# Substitutions in a nanobody against a bacterial HPr-related protein

The target was a bacterial phosphotransferase system HPr-related protein.

Target sequence: MNAEERSAGESTSKPSLVVSEVLVQNKLGIHARPAAMFVKIANRYESDIRVEKDGEEVNGKSIMGVMLLAASKGSKLKITAVGRDAKEAVEALVKLVNTKFGEDS

Starting nanobody, numbered sequentially along its chain: QVQLQESGGGLVQAGGSLRLSCAASGSTSTINVTGWYRQAPGKEREFVAAIWSEGNAYYRDSVKGRFTISRDNAKNTVYLQMNSLKPEDTAVYYCAAPVDIPGDYYAYWGQGTQVTVSS

Predicted starting complex, target first:
């Protein structure tokens, strides 16, 4: 059985615990639009998703929670997920943050 | 740095119980979730259960109702109470705590503790 053949047909619904740290790089930080984009993506996943900044943890699926982080450019965010799609969730959210929420700077 | 040490494994008959411990030391203030994984010979390592720092827990379906994860924050220790053990629970059990590394989701792992369930 080839790894490529298996990966093409294999389910990724096994539960896991995943964490990643990212830096907010867009000029305006996480204001209403980036918060809404984050929450929209987070809500696609079943996993429990939490975001932490400076020791303050919020629900990653709550727009009010994410906005309360008050994350400016240069903020370190820790995104943690637990559940059957946790890897996919963290990868999508990390990509969103790393691409500056689609903002120029 | 975080170090994790598992203990409490052993040999038990089917239907029996064991309690595993995961003691954390070092920079433990950054740990917001701790999990248990297991690996049987020839199989991939699989998630068993996790507990958040405030006590909320998540379990793989096959262990719900039989296993209970809990924590003692004063001792920096997480426990896995395993009841109604079955031969398919035989594995090396590892605890894991996520590491805050930018763009990386590796975890600190202990050395593992063997659980063997005989029929």
């Amino acid at each position: 059985m080839n790894a490529e053949e298996r990966s093409a047909g294999e389910s990724t619904s096994k539960p896991s615990l995943v964490v990643s740290e990212v830096l907010v790089q867009n000029k305006l930080g996480i204001h209403a639009r980036p918060a809404a984009m984050f929450v929209k993506i987070a809500n696609r996943y079943e996993s429990d998703i939490r975001v932490e900044k400076d020791g303050e943890e919020v629900n990653g699926k709550s727009i009010m929670g994410v906005m309360l982080l008050a994350a400016s450019k240069g903020s370190k965010l820790k995104i943690t997920a637990v559940g059957r799609d946790a890897k996919e969730a963290v990868e999508a959210l990390v990509k969103l943050v790393n691409t500056k929420f689609g903002e120029d700077s | 740095q975080v170090q994790l040490q598992e203990s409490g494994g052993g040999l038990v008959q089917a239907g029996g119980s064991l309690r595993l411990s995961c003691a954390a030391s070092g920079s433990t203030s950054t740990i917001n979730v701790t999990g248990w994984y297991r690996q049987a010979p020839g199989k991939e390592r699989e998630f068993v259960a996790a507990i958040w720092s405030e006590g909320n827990a998540y379990y793989r379906d096959s262990v719900k109702g039989r296993f209970t994860i809990s924590r003692d924050n004063a001792k920096n220790t997480v426990y896995l109470q395993m009841n109604s053990l079955k031969p398919e629970d035989t594995a090396v059990y590892y605890c894991a705590a996520p590491v805050d590394i930018p763009g990386d989701y590796y975890a600190y792992w202990g050395q593992g503790t063997q659980v063997t369930v005989s029929s």

Every structure and binding outcome described here came from computational prediction, and none was measured.

## Trial 1: Asn32 and Thr34

Tyrosine in place of the binder's Asn32, with isoleucine in place of Thr34, was predicted to destabilize the complex severely. In CDR1, Asn32 had hydrogen-bonded to target Lys78 and Thr80, while Thr34 only grazed target Leu17. The variant had no reliable placement on the target. A bulky ring may have suited that polar site poorly, but either substitution could have been responsible. The starting design remained the baseline.

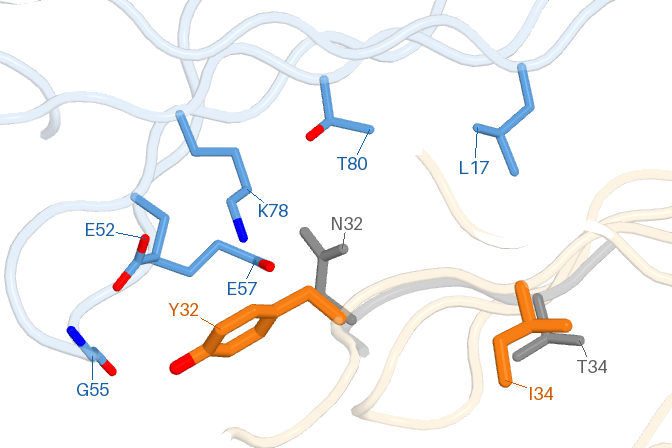
Tyrosine in place of Asn32 and isoleucine in place of Thr34, with old side chains gray, new ones orange, and target residues, including Leu17, Lys78 and Thr80, blue. Throughout, dashed lines are the polar contacts of just the one model drawn; only those that persist from model to model count as bonds in the text.

## Trial 2: Trp52

In the model, tyrosine in place of Trp52 left the binder far worse at binding. This CDR2 tryptophan had hydrogen-bonded to target Asp48 and lain across Asp48, Arg50, Thr80 and Val82. No convincing complex emerged with tyrosine, suggesting that its smaller ring was a poor stand-in for the broad indole. Trp52 stayed.

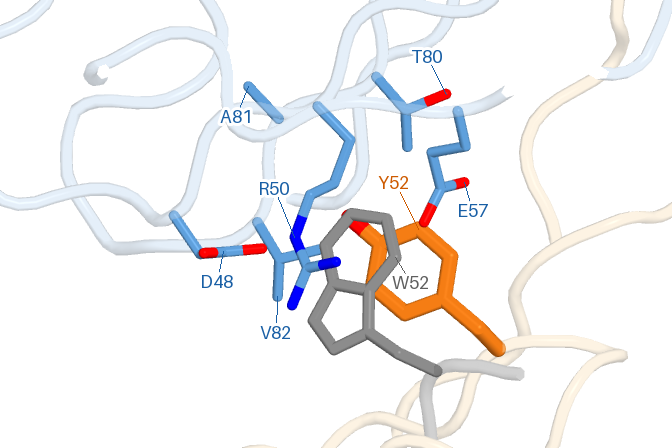
Tyrosine in place of Trp52, with target Asp48, Arg50, Thr80 and Val82.

## Trial 3: Gly35

The variant with phenylalanine in place of Gly35 was predicted to bind far more weakly. The CDR1 glycine had just brushed target Leu17, and the variant's position on the target was uncertain. There was probably too little room for a benzyl group where no side chain had been. The baseline was kept.

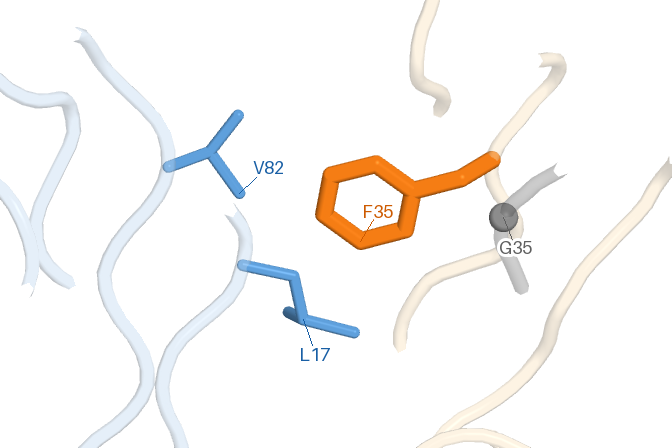
Phenylalanine in place of Gly35, with target Leu17 and Val82.

## Trial 4: Glu54 and Tyr58

With glutamine in place of Glu54 and tryptophan in place of Tyr58, both in CDR2, computed binding worsened sharply. Glu54 had formed a salt bridge with target Arg50, although it also sat near the like charge of target Glu57. Tyr58 had rested against target Pro15, Val82 and Gly83. The variant could not be placed reliably and was dropped. The lost charge, the larger ring or both may have been to blame.

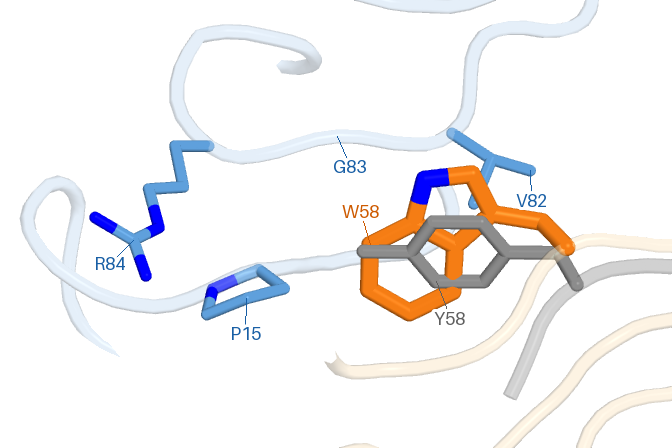
Tryptophan in place of Tyr58, with target Pro15, Val82, Gly83 and Arg84.

## Trial 5: Tyr105

The mutant with serine in place of Tyr105 showed greatly enhanced predicted binding. The CDR3 tyrosine had leaned on target Val18 and Val19, whereas serine kept only the Val19 contact. Losing a contact does not explain a gain, though the rigid ring may have hindered the way the loop settled. The Ser105 design became the baseline.

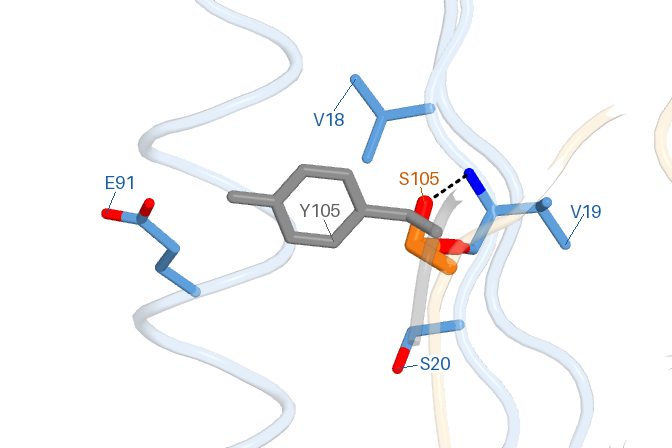
Serine in place of Tyr105, with target Val18, Val19 and Ser20.

## Trial 6: Ser105

Introducing arginine in place of Ser105 gave roughly steady binding in the model. Arginine gave up the contact with target Val19 and only skimmed target Arg6. Since a long, charged residue did about as well as a small one, the preceding gain probably came from removing tyrosine more than from any special property of serine. The baseline kept Ser105.

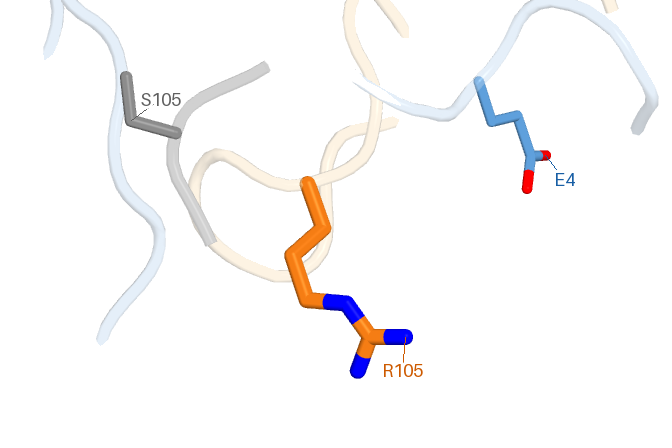
Arginine in place of Ser105, with target Glu4 and the old binder laid onto the new pose.

## Trial 7: Trp52 and Asn56

Aspartate in place of Trp52, with glutamate in place of Asn56, greatly destabilized the predicted complex. Trp52 had covered the target patch around Asp48 and Arg50, two residues that Asn56 touched only lightly. No dependable arrangement was found for the variant. Removing the indole while adding two negative charges near target Asp48 plausibly cost packing and added repulsion, though these effects could not be separated. Neither substitution was kept.

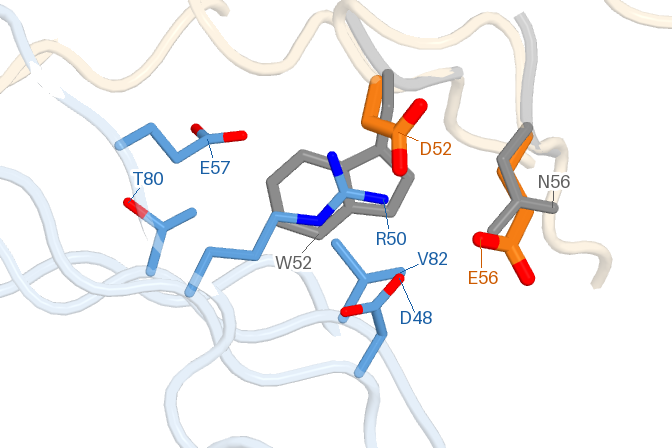
Aspartate in place of Trp52 and glutamate in place of Asn56, laid onto the earlier pose, with target Asp48, Arg50 and Val82.

## Trial 8: Trp52 and Asp104

In the model, tyrosine in place of Trp52 and glutamate in place of Asp104 left the binder much worse at binding. Asp104, in CDR3, had made only glancing contact with target Val19, Ser20 and Glu21, and the variant found no clear seat on the target. Tyr52 alone had been very costly in trial 2, so losing the indole was the likelier cause. The baseline stood.

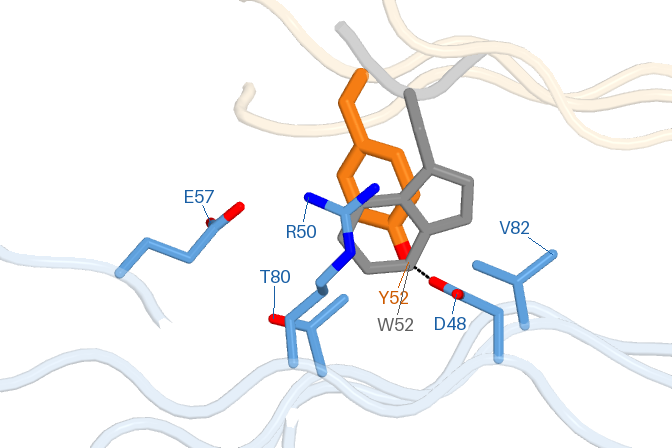
Tyrosine in place of Trp52, with target Asp48, Arg50, Glu57, Thr80 and Val82.

## Trial 9: Tyr58

All told, the variant with histidine in place of Tyr58 was predicted to bind much more weakly. Histidine still met target Val82 and now lay against target Asp48 with a hydrogen bond, but it let go of target Pro15 and Gly83. Elsewhere, binder Asn32 gained a hydrogen bond to target Thr80 and binder Asp100 settled against target Glu21, while binder Ala50 lost target Val82. The new contacts apparently could not repay the lost packing, and Tyr58 stayed.

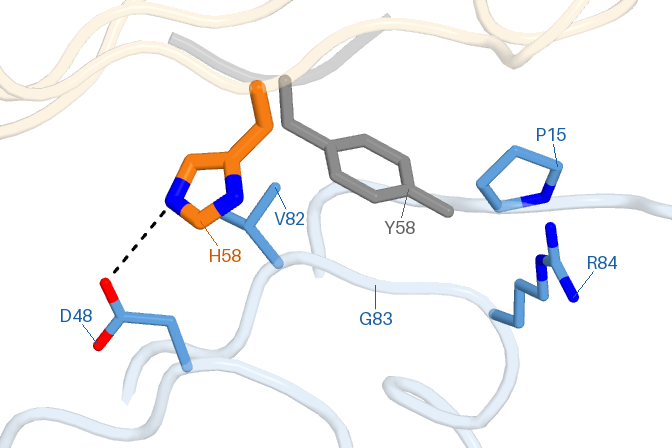
Histidine in place of Tyr58, with target Pro15, Asp48, Val82 and Gly83.

## Trial 10: Gly35

With alanine in place of Gly35, predicted binding improved. The added methyl group turned a marginal contact with target Leu17 into proper nonpolar packing. Read alongside the phenylalanine of trial 3, this suggested a small gap that could take a methyl but not a ring. Ala35 joined Ser105 in the baseline.

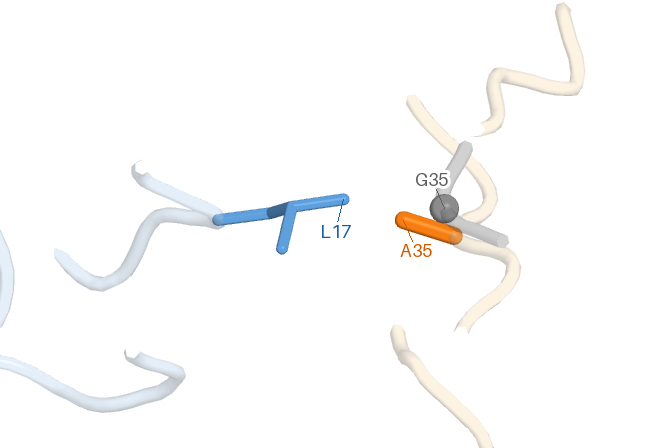
Alanine in place of Gly35, with target Leu17.

## Trial 11: Asp100 and Ala107

In the mutant with arginine in place of Asp100 and leucine in place of Ala107, both in CDR3, computed binding was enhanced. Asp100 had formed a salt bridge with target Lys78 but lain near the like charge of target Glu21. Arginine had neither interaction and merely grazed target Glu52. Ala107 had made no lasting contact, whereas leucine reached target Leu17, against which binder Pro98 no longer rested. New hydrophobic contact, relief of repulsion or both could explain the gain. Both substitutions entered the baseline.

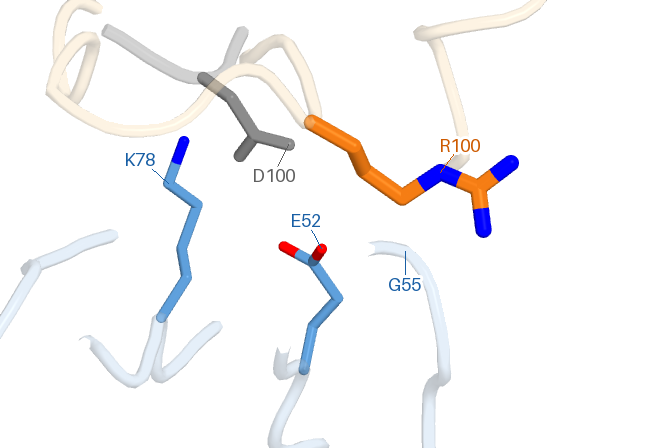
Arginine in place of Asp100, with target Glu52, Gly55 and Lys78 and the old binder laid onto the new pose.

## Trial 12: Ala50

Aspartate in place of Ala50 was predicted to destabilize the complex badly. The CDR2 alanine had sat against target Val82, and the variant yielded no trustworthy bound structure. Burying a carboxylate against valine strips away its water without offering a polar partner, which probably accounted for the loss. Ala50 was retained.

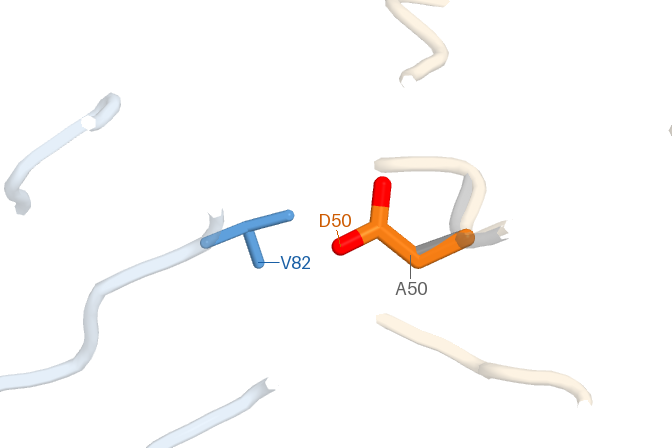
Aspartate in place of Ala50, laid onto the earlier pose, with target Val82.

## Trial 13: Val33 and Ala35

As modelled, leucine in place of Val33 and proline in place of Ala35 left the binder far poorer at binding. Both original CDR1 residues had pressed against target Leu17, and the variant's binding geometry was unresolved. Leucine may have crowded the site, or proline, which lacks a backbone amide hydrogen, may have distorted the chain. The pair was discarded.

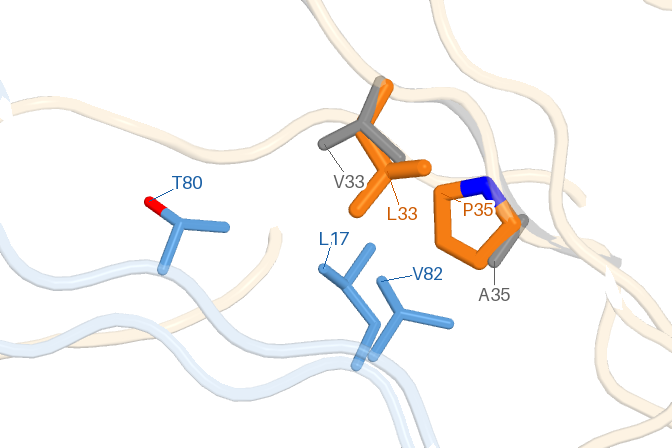
Leucine in place of Val33 and proline in place of Ala35, laid onto the earlier pose, with target Leu17, Thr80 and Val82.

## Trial 14: Leu107

The variant with isoleucine in place of Leu107 was predicted to bind about as strongly as the baseline. Isoleucine kept the contact with target Leu17 and added one with target Val19, to no clear benefit. The site seemed to accept either branching pattern in a hydrophobic side chain of this size. Leu107 stayed.

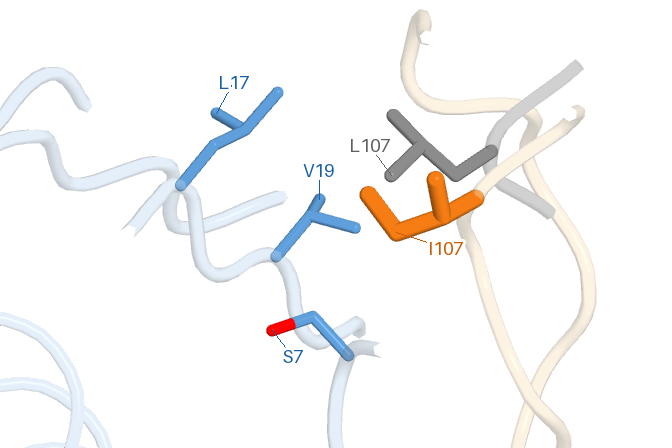
Isoleucine in place of Leu107, with target Ser7, Leu17 and Val19.

## Trial 15: Pro98

With leucine in place of Pro98, modelled binding worsened greatly. The proline had rested on target Val19, and the variant could not be positioned with any certainty. Leucine is also nonpolar, so proline's compact shape or its restraint of the CDR3 backbone was probably what mattered. The baseline was unchanged.

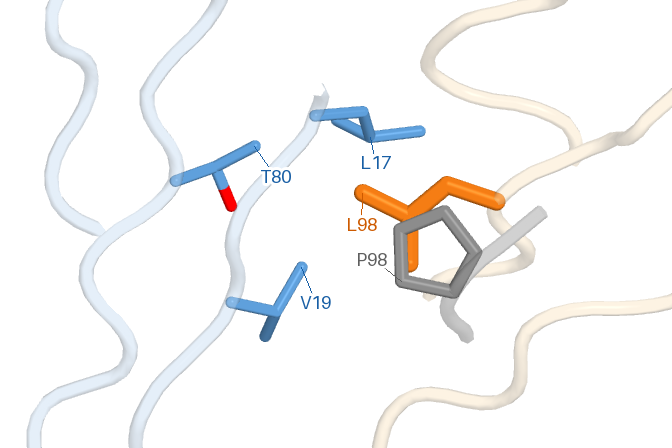
Leucine in place of Pro98, with target Leu17, Val19 and Thr80.

## Trial 16: Trp52 and Asp104

With tyrosine in place of Trp52 and glutamate in place of Asp104, now on the updated baseline, predicted binding was greatly diminished. Tyrosine contacted the same target residues as tryptophan and kept the hydrogen bond to Asp48, while position 104 still only brushed target Glu21.

The differences lay elsewhere. Binder Glu44 lost its salt bridge to target Lys14, binder Ala50 its packing with target Val82, and binder Asn56 its hydrogen bond to target Asp48. Binder Tyr58 gained packing and a hydrogen bond with that aspartate, and binder Arg100 came near the like charge of target Lys78. These shifts suggested that the binder sat differently even though the local contacts survived. Neither substitution was carried forward.

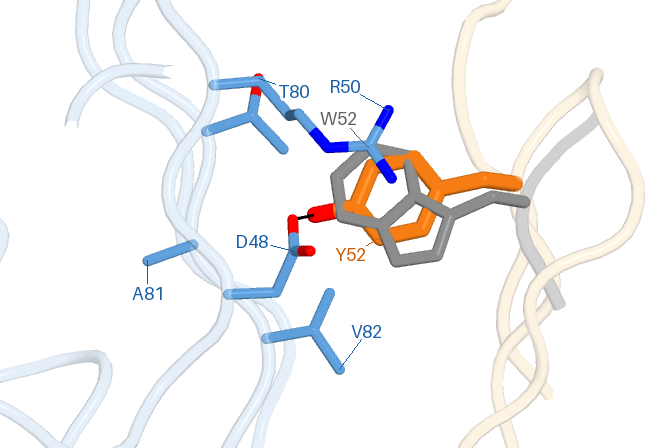
Tyrosine in place of Trp52, with target Asp48, Arg50, Thr80, Ala81 and Val82.

## Trial 17: Tyr58

Introducing isoleucine in place of Tyr58 gave much looser predicted binding. Isoleucine held on to target Val82 but not Pro15 or Gly83. Binder Glu44 also lost its salt bridge with target Lys14, and binder Ala50 parted from target Val82. Like histidine, isoleucine seemed unable to span the surface that tyrosine covered. Tyr58 remained.

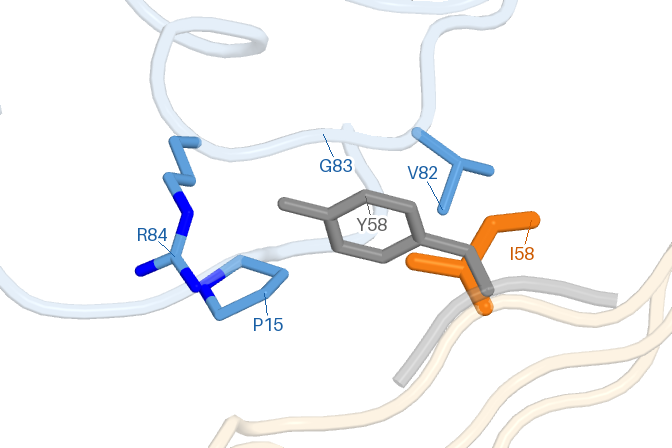
Isoleucine in place of Tyr58, with target Pro15, Val82, Gly83 and Arg84.

## The best design

The best design was the baseline set in trial 11, with alanine in place of Gly35, arginine in place of Asp100, serine in place of Tyr105 and leucine in place of Ala107. It was predicted to bind far better than the start, and its modelled interface was well defined.

Final sequence: QVQLQESGGGLVQAGGSLRLSCAASGSTSTINVTAWYRQAPGKEREFVAAIWSEGNAYYRDSVKGRFTISRDNAKNTVYLQMNSLKPEDTAVYYCAAPVRIPGDSYLYWGQGTQVTVSS

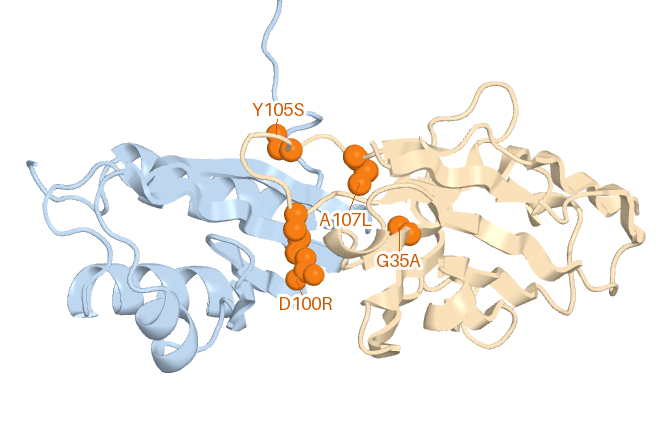
The whole final complex, with the target pale blue, the binder pale orange and the side chains that differ from the start as orange spheres.

## What this target wants from a binder

The predictions favored close nonpolar packing around Leu17, Val19 and Val82 on the target's strands. Target Leu17 was met by binder Val33, a small alanine at 35, and leucine or isoleucine at 107, while framework Tyr37 hydrogen-bonded to its backbone. Binder Pro98 covered target Val19, and binder Ala50 fitted against target Val82.

Aromatic side chains carried much of the remaining interface. The models preferred tryptophan at binder position 52, across target Asp48, Arg50, Thr80 and Val82, and tyrosine at 58, across target Pro15, Val82 and Gly83. Framework Phe47, which was never varied, lay against target Pro15, Ser16 and Val82. Binder Glu44 and Glu54 formed salt bridges with target Lys14 and Arg50, and binder Asn32 and Asn56 hydrogen-bonded to target Glu57 and Asp48, respectively, although none of these four was tested alone.

On the binder, the predictions disfavored phenylalanine at 35, aspartate at 50, smaller replacements for Trp52 or Tyr58, and leucine at 98. They also disfavored tyrosine at 105, where serine and arginine served about equally well despite touching less of the target.